# Nanobody substitutions against a Mop domain

A surface of β-strands and loops, where small and polar side chains mingle with hydrophobic ones, poses a chemical problem: a binder must cover nonpolar patches without stranding polar groups. Here that surface belongs to a Mop domain-containing protein from Campylobacterota.

Target: MNRITAAITGIDTVENLNIVQFNVQGDSLTMMSLDLGDTVRIGTVVKLAVKATNIAIGKDIGGSLSYANQLPVIVENIEEGVLLSAVTLRHLDTALEAIITADTLKKMDLHIGEKVTALIKASEIYIQEIIYE

Starting nanobody: EVQLVESGGGLVQPGGSLRLSCTASGMVFDIFIMGWYRQAPGNQRELAATILKGGKLLYADSVKGRFTISRDKNTVYLQMNSLKPEDTAVYYCHLLLRTASDDYRSYWGQGTQVTVSS

Structure prediction before any mutation:
């Protein structure tokens, strides 16, 4: 489970649907939520959670992607398994783990030190905890 | 040990200006958030202006265009222009430090009174 500390910079609400924007060290993330607590407001600091299996990796992308979250990252480490591979992605002070199939890792020809894009859908990020101090 | 030292409050007429400053001293390693909240009598403490890690600035709608936040290392400033009676409040310096990979500590100043009265 990846955890990302972020500050809320925007909230748009229609009925019970909330689109929440965050600052992560100067870059932005977007979350889609149907259940946003009463105490959450602009400036609230939270721990965001995203599963390693829900982080896609883009290399040499042309055109547009429907991923709301496209973070510039550097491949920091690669652990190859038989069927699955774990890729450590560095976004500034935060490390993220992405789990992809071993076959996909080979097809992408990923190397440590490469600049790639971490792709995360807005519906696959959620607030795990509020850091209010 | 972290301490916040605030200055710059006072009494001013509507339309006037004040500049608040706050210096964080002690073991200030990794500032995640530094800025200003305010609390008027009978109200909850609310965000006035803050600087997020990465340099993004946030302002409450009620002060946007009139207040300017800036930071130099461990000192944060709030330039308050075109002050209104509604800005009367105790202004608190706020610091959120990252003390470990998943540990954060919040610190508050003692507060400085800003009074805007005709």
């Amino acid at each position: 489970m990846n955890r990302i500390t972020a500050a809320i910079t925007g909230i748009d609400t229609v009925e019970n649907l909330n689109i929440v924007q965050f600052n992560v060290q100067g870059d932005s993330l977007t979350m889609m939520s149907l259940d946003l607590g009463d105490t959450v407001r602009i400036g609230t600091v939270v721990k965001l959670a995203v599963k390693a299996t829900n982080i896609a990796i883009g290399k040499d992308i042309g055109g547009s992607l429907s991923y709301a979250n496209q973070l510039p990252v550097i491949v920091e480490n690669i652990e190859e398994g038989v069927l699955l591979s774990a890729v450590t992605l560095r976004h500034l002070d935060t490390a993220l783990e992405a789990i992809i199939t071993a076959d996909t890792l080979k097809k992408m020809d990923l190397h440590i030190g490469e600049k790639v894009t971490a792709l995360i859908k807005a519906s696959e990020i959620y607030i795990q905890e509020i850091i209010y101090e | 040990e972290v301490q916040l030292v605030e200055s710059g409050g006072g009494l001013v007429q509507p339309g006037g200006s004040l500049r608040l400053s706050c210096t964080a001293s002690g073991m200030v390693f990794d500032i995640f958030i530094m800025g200003w909240y305010r609390q008027a009598p009978g109200n909850q403490r609310e965000l006035a202006a803050t600087i997020l890690k990465g340099g993004k600035l946030l302002y409450a709608d009620s002060v946007k265009g009139r207040f300017t936040i800036s930071r130099d290392k461990n000192t944060v400033y709030l330039q308050m222009n075109s002050l209104k009676p509604e800005d009367t409040a105790v202004y608190y310096c706020h610091l959120l430090l990252r003390t470990a990979s998943d540990d954060y500590r919040s610190y508050w100043g003692q507060g400085t009174q800003v009074t805007v009265s005709s």

None of these binders has been made or assayed, so all structures and outcomes are predictions. Each step modifies the parent sequence, the best design so far. Numbering is sequential along each chain, and residues are the nanobody's unless attributed to the target.

## The three CDR loops

The first step is Tyr104Thr in CDR3. The starting nanobody has no reliable pose, so Tyr104 has no assignable contacts. Relative to the parent sequence, predicted binding deteriorates. The variant cannot be placed reliably either, leaving the loss unexplained.

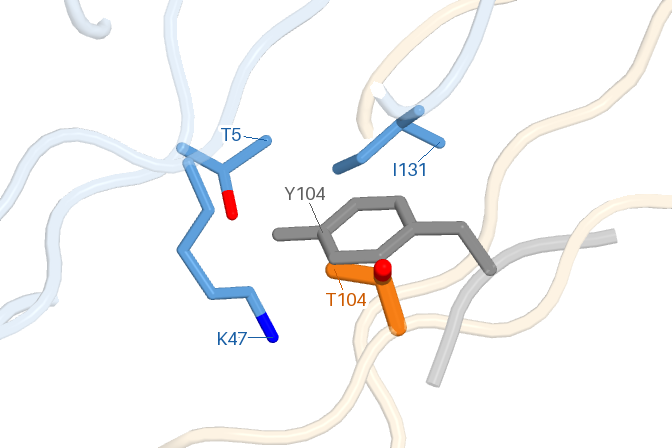
Tyr104Thr with target Thr5, Lys47 and Ile131; close-ups show the old side chain in gray, the new in orange and target residues in blue. Dashes in these pictures mark polar contacts in a single prediction; the text follows the consensus of the predictions, so the two can differ.

The next step combines Phe32Trp in CDR1 with Leu52Gln, Gly54Arg and Lys56Phe in CDR2, again without known contacts. Of parent and variant, the better predicted binder is by far the variant, which becomes the parent sequence.

A defined interface appears. Trp32, Gln52 and Arg54 all pack against target Gln25, with Trp32 and Arg54 hydrogen-bonding to it through their backbones. Gln52 bonds to the backbone of target Asn23 and Gln25, Arg54 forms a salt bridge with target Asp93, and Phe56 covers target Thr9, Asn23 and Gly26. Aromatic packing around polar anchors probably helps, though this step cannot apportion credit.

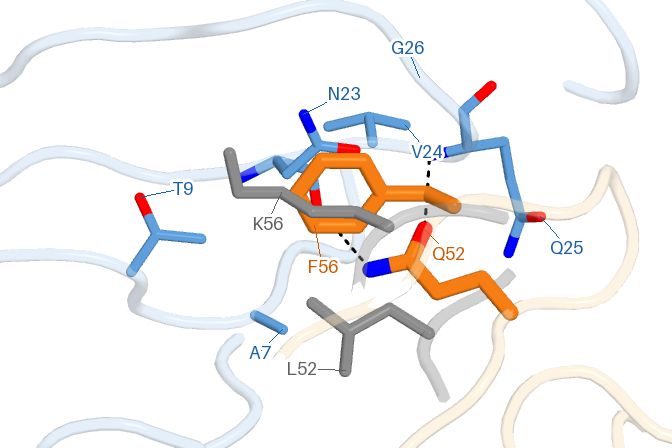
Leu52Gln and Lys56Phe with target Thr9, Asn23, Gln25 and Gly26.

Leu58Ile alters a CDR2 residue resting on target Thr9 and Ile42. With this substitution, the nanobody is expected to bind much less strongly. Ile58 reaches only Thr9, and Phe56 loses its own contact there. Branching nearer the backbone may disturb the fit of both side chains.

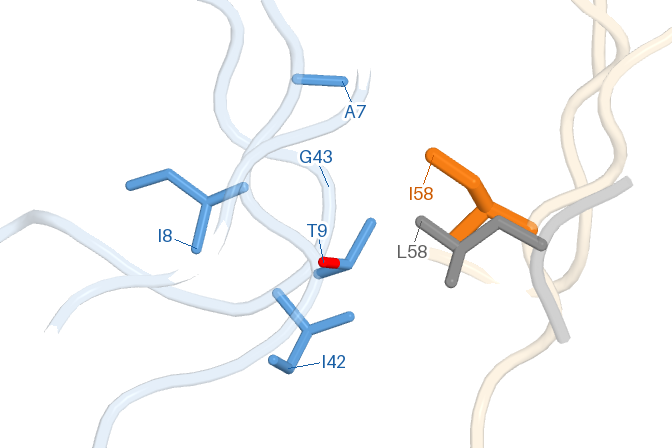
Leu58Ile with target Thr9, Ile42 and Gly43.

Ile33Gln replaces a CDR1 residue that grazes target Ala7, Val45 and Tyr132. The variant's modelled association is favored over the parent's, and Gln33 is carried forward. It merely brushes Ala7 and Val45, but neighboring Trp32 gains packing on target Thr5 and Ala6 while leaving target Asp93. The benefit may come from reseating that ring.

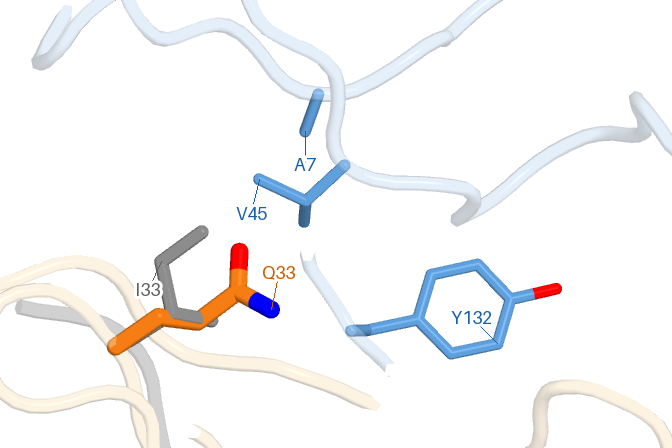
Ile33Gln with target Ala7, Val45 and Tyr132.

## CDR2 and CDR3

Phe56Lys restores the starting residue in place of a ring lying on target Thr9 and Asn23. Predicted binding deteriorates sharply relative to the parent sequence. No dependable pose remains, suggesting that a flexible, charged chain cannot replace the flat ring.

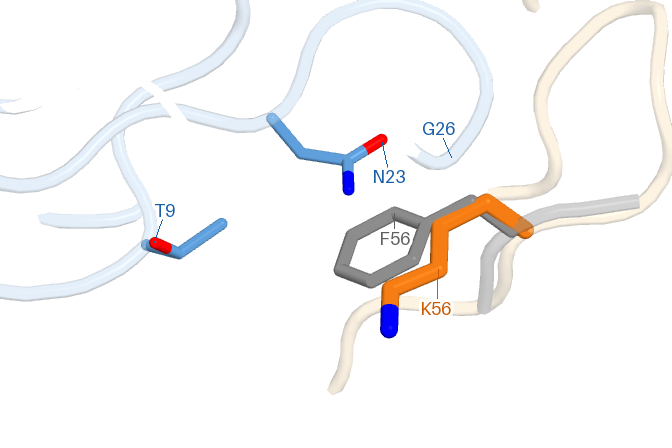
Phe56Lys with target Thr9, Asn23 and Gly26.

Arg54Tyr changes the residue that packs on target Gln25 and Leu92 and pairs with target Asp93. Neither version is clearly the better predicted binder, so Arg54 stays. Tyrosine preserves the packing and the backbone bond to Gln25, and hydrogen-bonds to Asp93, so positive charge seems dispensable here. New salt bridges from Asp102 to target Arg3 and Lys47 may also compensate.

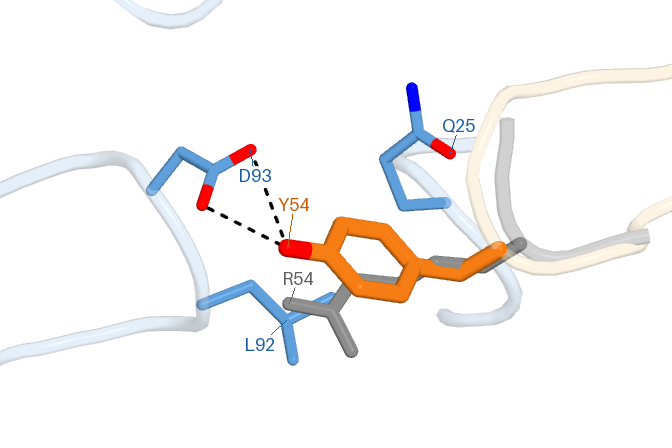
Arg54Tyr with target Gln25, Leu92 and Asp93.

Leu58Ile now accompanies Arg98Leu, Tyr104Phe and Ser106Tyr in CDR3. In the parent, Leu58 touches target Thr9 and Ile42, and Arg98 bonds to the backbone of target Asp93. Tyr104 packs on target Thr5, Lys47 and Ile131, hydrogen-bonding to Thr5, while Ser106 skims target Tyr132 and Glu133. So edited, the nanobody is expected to bind far less strongly.

Leu98 makes no lasting contact, Phe104 keeps the packing without the hydrogen bond, and Tyr106 settles on target Tyr132. The contacts lost with Ile58 alone disappear again, so the CDR3 substitutions cannot be judged separately.

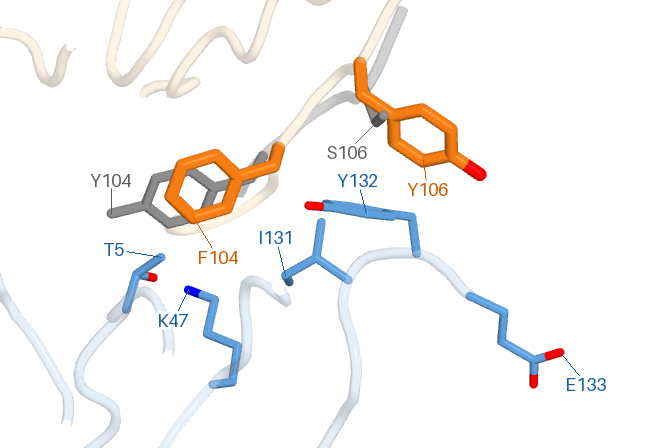
Tyr104Phe and Ser106Tyr with target Thr5, Lys47, Ile131 and Tyr132.

Another step joins Gln52Thr, Arg54Gly, Leu96Tyr and Asp102Tyr. Gln52 and Arg54 hold the target around Gln25, Leu96 packs on target Val45 and Ile131, and the Asp102 backbone bonds to target Lys47. Computed association is strongly disfavored relative to the parent, and the pose becomes uncertain. Shortening the CDR2 side chains and crowding CDR3 are both plausible causes.

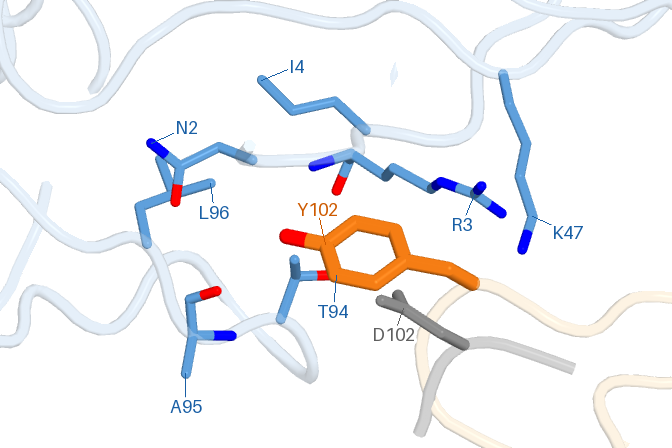
Asp102Tyr, overlaid on the parent's pose, with target Arg3, Ile4 and Lys47.

## The aromatic positions

Phe56Ser removes the ring from target Thr9 and Asn23. Against the parent sequence, predicted binding declines. Ser56 hydrogen-bonds to Asn23, and Asp102 gains a salt bridge with target Lys47, but these apparently repay only part of the lost packing.

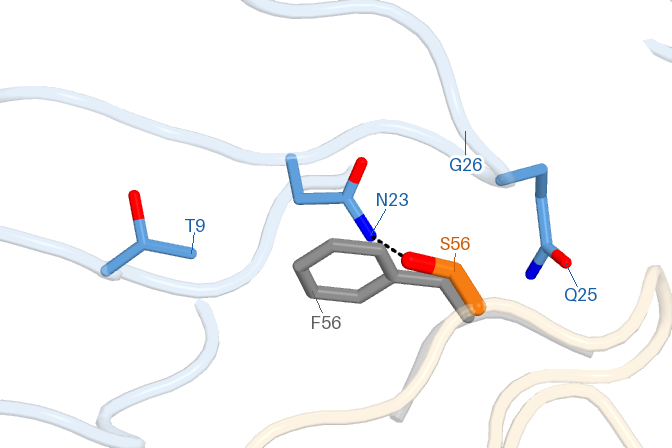
Phe56Ser with target Thr9, Asn23, Gln25 and Gly26.

Phe56Leu offers the same target residues, Thr9 and Asn23, an aliphatic side chain. Of the two designs, the parent is much the better predicted binder. The variant has no trustworthy pose. Hydrophobicity alone seems insufficient, as leucine supplies neither a flat face nor serine's hydrogen bond.

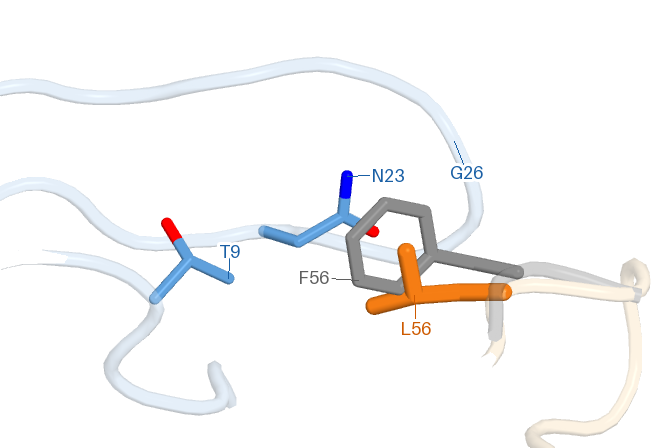
Phe56Leu with target Thr9, Asn23 and Gly26.

Trp32Phe shrinks a ring that contacts target Thr5, Ala6, Gln25 and Val45. The resulting nanobody is expected to bind much more weakly. Phe32 touches only Thr5. Although Arg54 gains a hydrogen bond to target Gln25, Gln52 loses its bond to target Asn23, and framework residues Tyr37 and Leu47 release target Gly43 and Ile42. The larger indole probably helps position the whole nanobody.

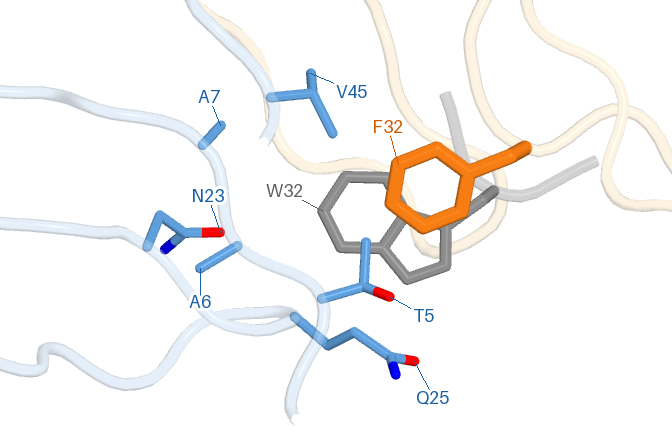
Trp32Phe with target Thr5, Ala6, Gln25 and Val45.

Tyr104Thr returns, now in a parent whose Tyr104 bonds to target Thr5 and packs on it and on target Lys47 and Ile131. The variant's predicted association is favored, making it the new parent sequence. Thr104 packs only on Thr5, so contacts do not explain the gain. The contrast with the first step shows that a substitution's effect can depend on the surrounding sequence.

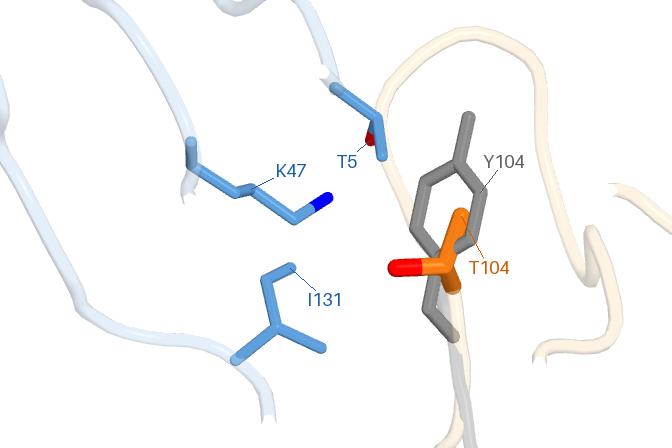
Tyr104Thr with target Thr5, Lys47 and Ile131.

Phe56Lys is repeated in this background, where the ring covers target Thr9, Asn23 and Gly26. Computed binding falls steeply relative to the parent. The pose is again unresolved, consistent with a continuing need for aromatic packing.

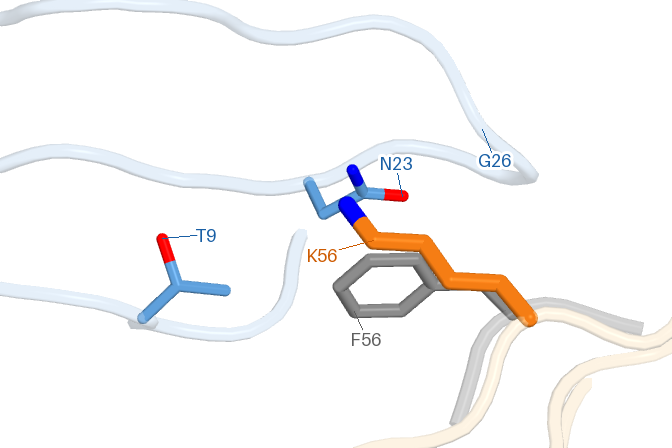
Phe56Lys, overlaid on the parent's pose, with target Thr9, Asn23 and Gly26.

## Position 58 and the outer part of CDR3

Leu58Ser comes with Ser101Thr, Asp102Gly and Asp103Ser. Leu58 rests on target Thr9 and Ile42, and Ser101 has no stable partner. Asp102 bonds through its backbone to target Lys47, which Asp103 just brushes. The better predicted binder is the parent, by a wide margin, and the variant cannot be placed with confidence. Lost leucine packing could be responsible, as could a more flexible, less acidic CDR3.

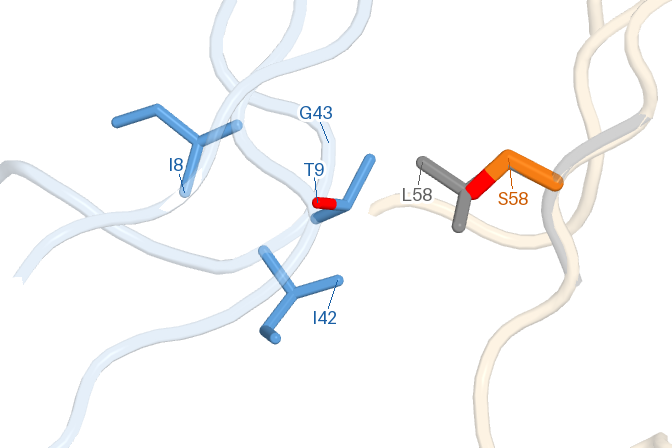
Leu58Ser, overlaid on the parent's pose, with target Thr9, Ile42 and Gly43.

Ser106Phe enlarges a residue in slight contact with target Ile131 and Tyr132. With this substitution, binding is expected to be weaker. Phe106 packs on Tyr132, while Thr104 shifts from target Thr5 to Ile131. The added bulk may push CDR3 out of its preferred position.

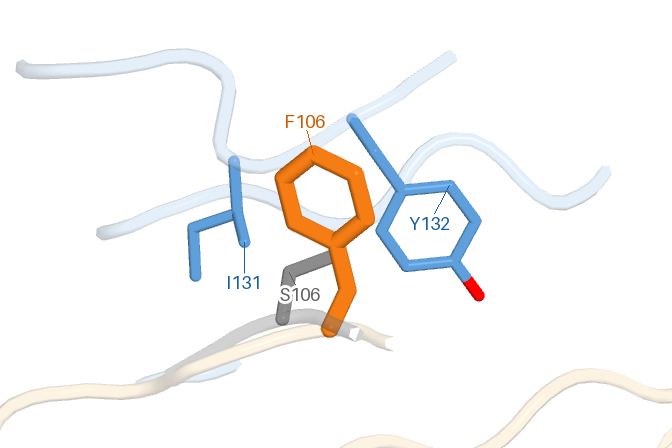
Ser106Phe with target Ile131 and Tyr132.

Ser101Lys changes a residue with no persistent target contact. Modelled association is about on par with the parent's, and Ser101 stays. Lysine finds no steady partner either, which probably explains the tolerance.

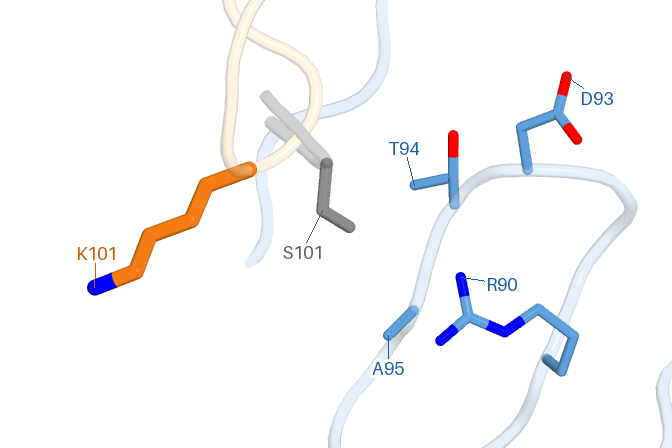
Ser101Lys with target Arg90, Asp93 and Thr94.

## The whole interface

The best design carries Phe32Trp, Ile33Gln, Leu52Gln, Gly54Arg, Lys56Phe and Tyr104Thr. It has a confidently modelled interface and is predicted to bind far better than the starting nanobody.

Final sequence: EVQLVESGGGLVQPGGSLRLSCTASGMVFDIWQMGWYRQAPGNQRELAATIQKRGFLLYADSVKGRFTISRDKNTVYLQMNSLKPEDTAVYYCHLLLRTASDDTRSYWGQGTQVTVSS

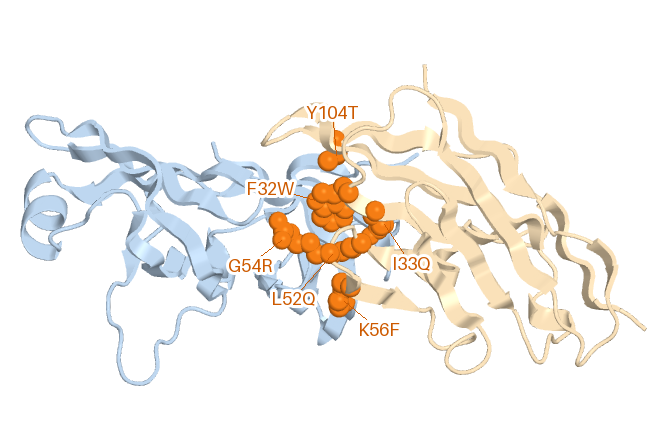
The final complex, with the target in pale blue, the nanobody in pale orange and side chains differing from the start as orange spheres.

The predictions favor tryptophan at 32 across target Thr5, Ala6, Val24 and Gln25, phenylalanine at 56 over target Thr9, Asn23 and Gly26, and leucine at 58 against target Thr9 and Ile42. Gln52 bonds to the target backbone, though its contribution is never isolated. At 54, arginine or tyrosine serves, each packing on target Gln25 and Leu92 and offering a polar partner to target Asp93. Framework residues extend the interface along target Arg41 to Gly43.

Once these contacts are in place, the predictions prefer glutamine to isoleucine at 33 and threonine to tyrosine at 104, while 101 accepts serine or lysine. They disfavor a smaller ring at 32, lysine, leucine or serine at 56, isoleucine at 58 and phenylalanine at 106.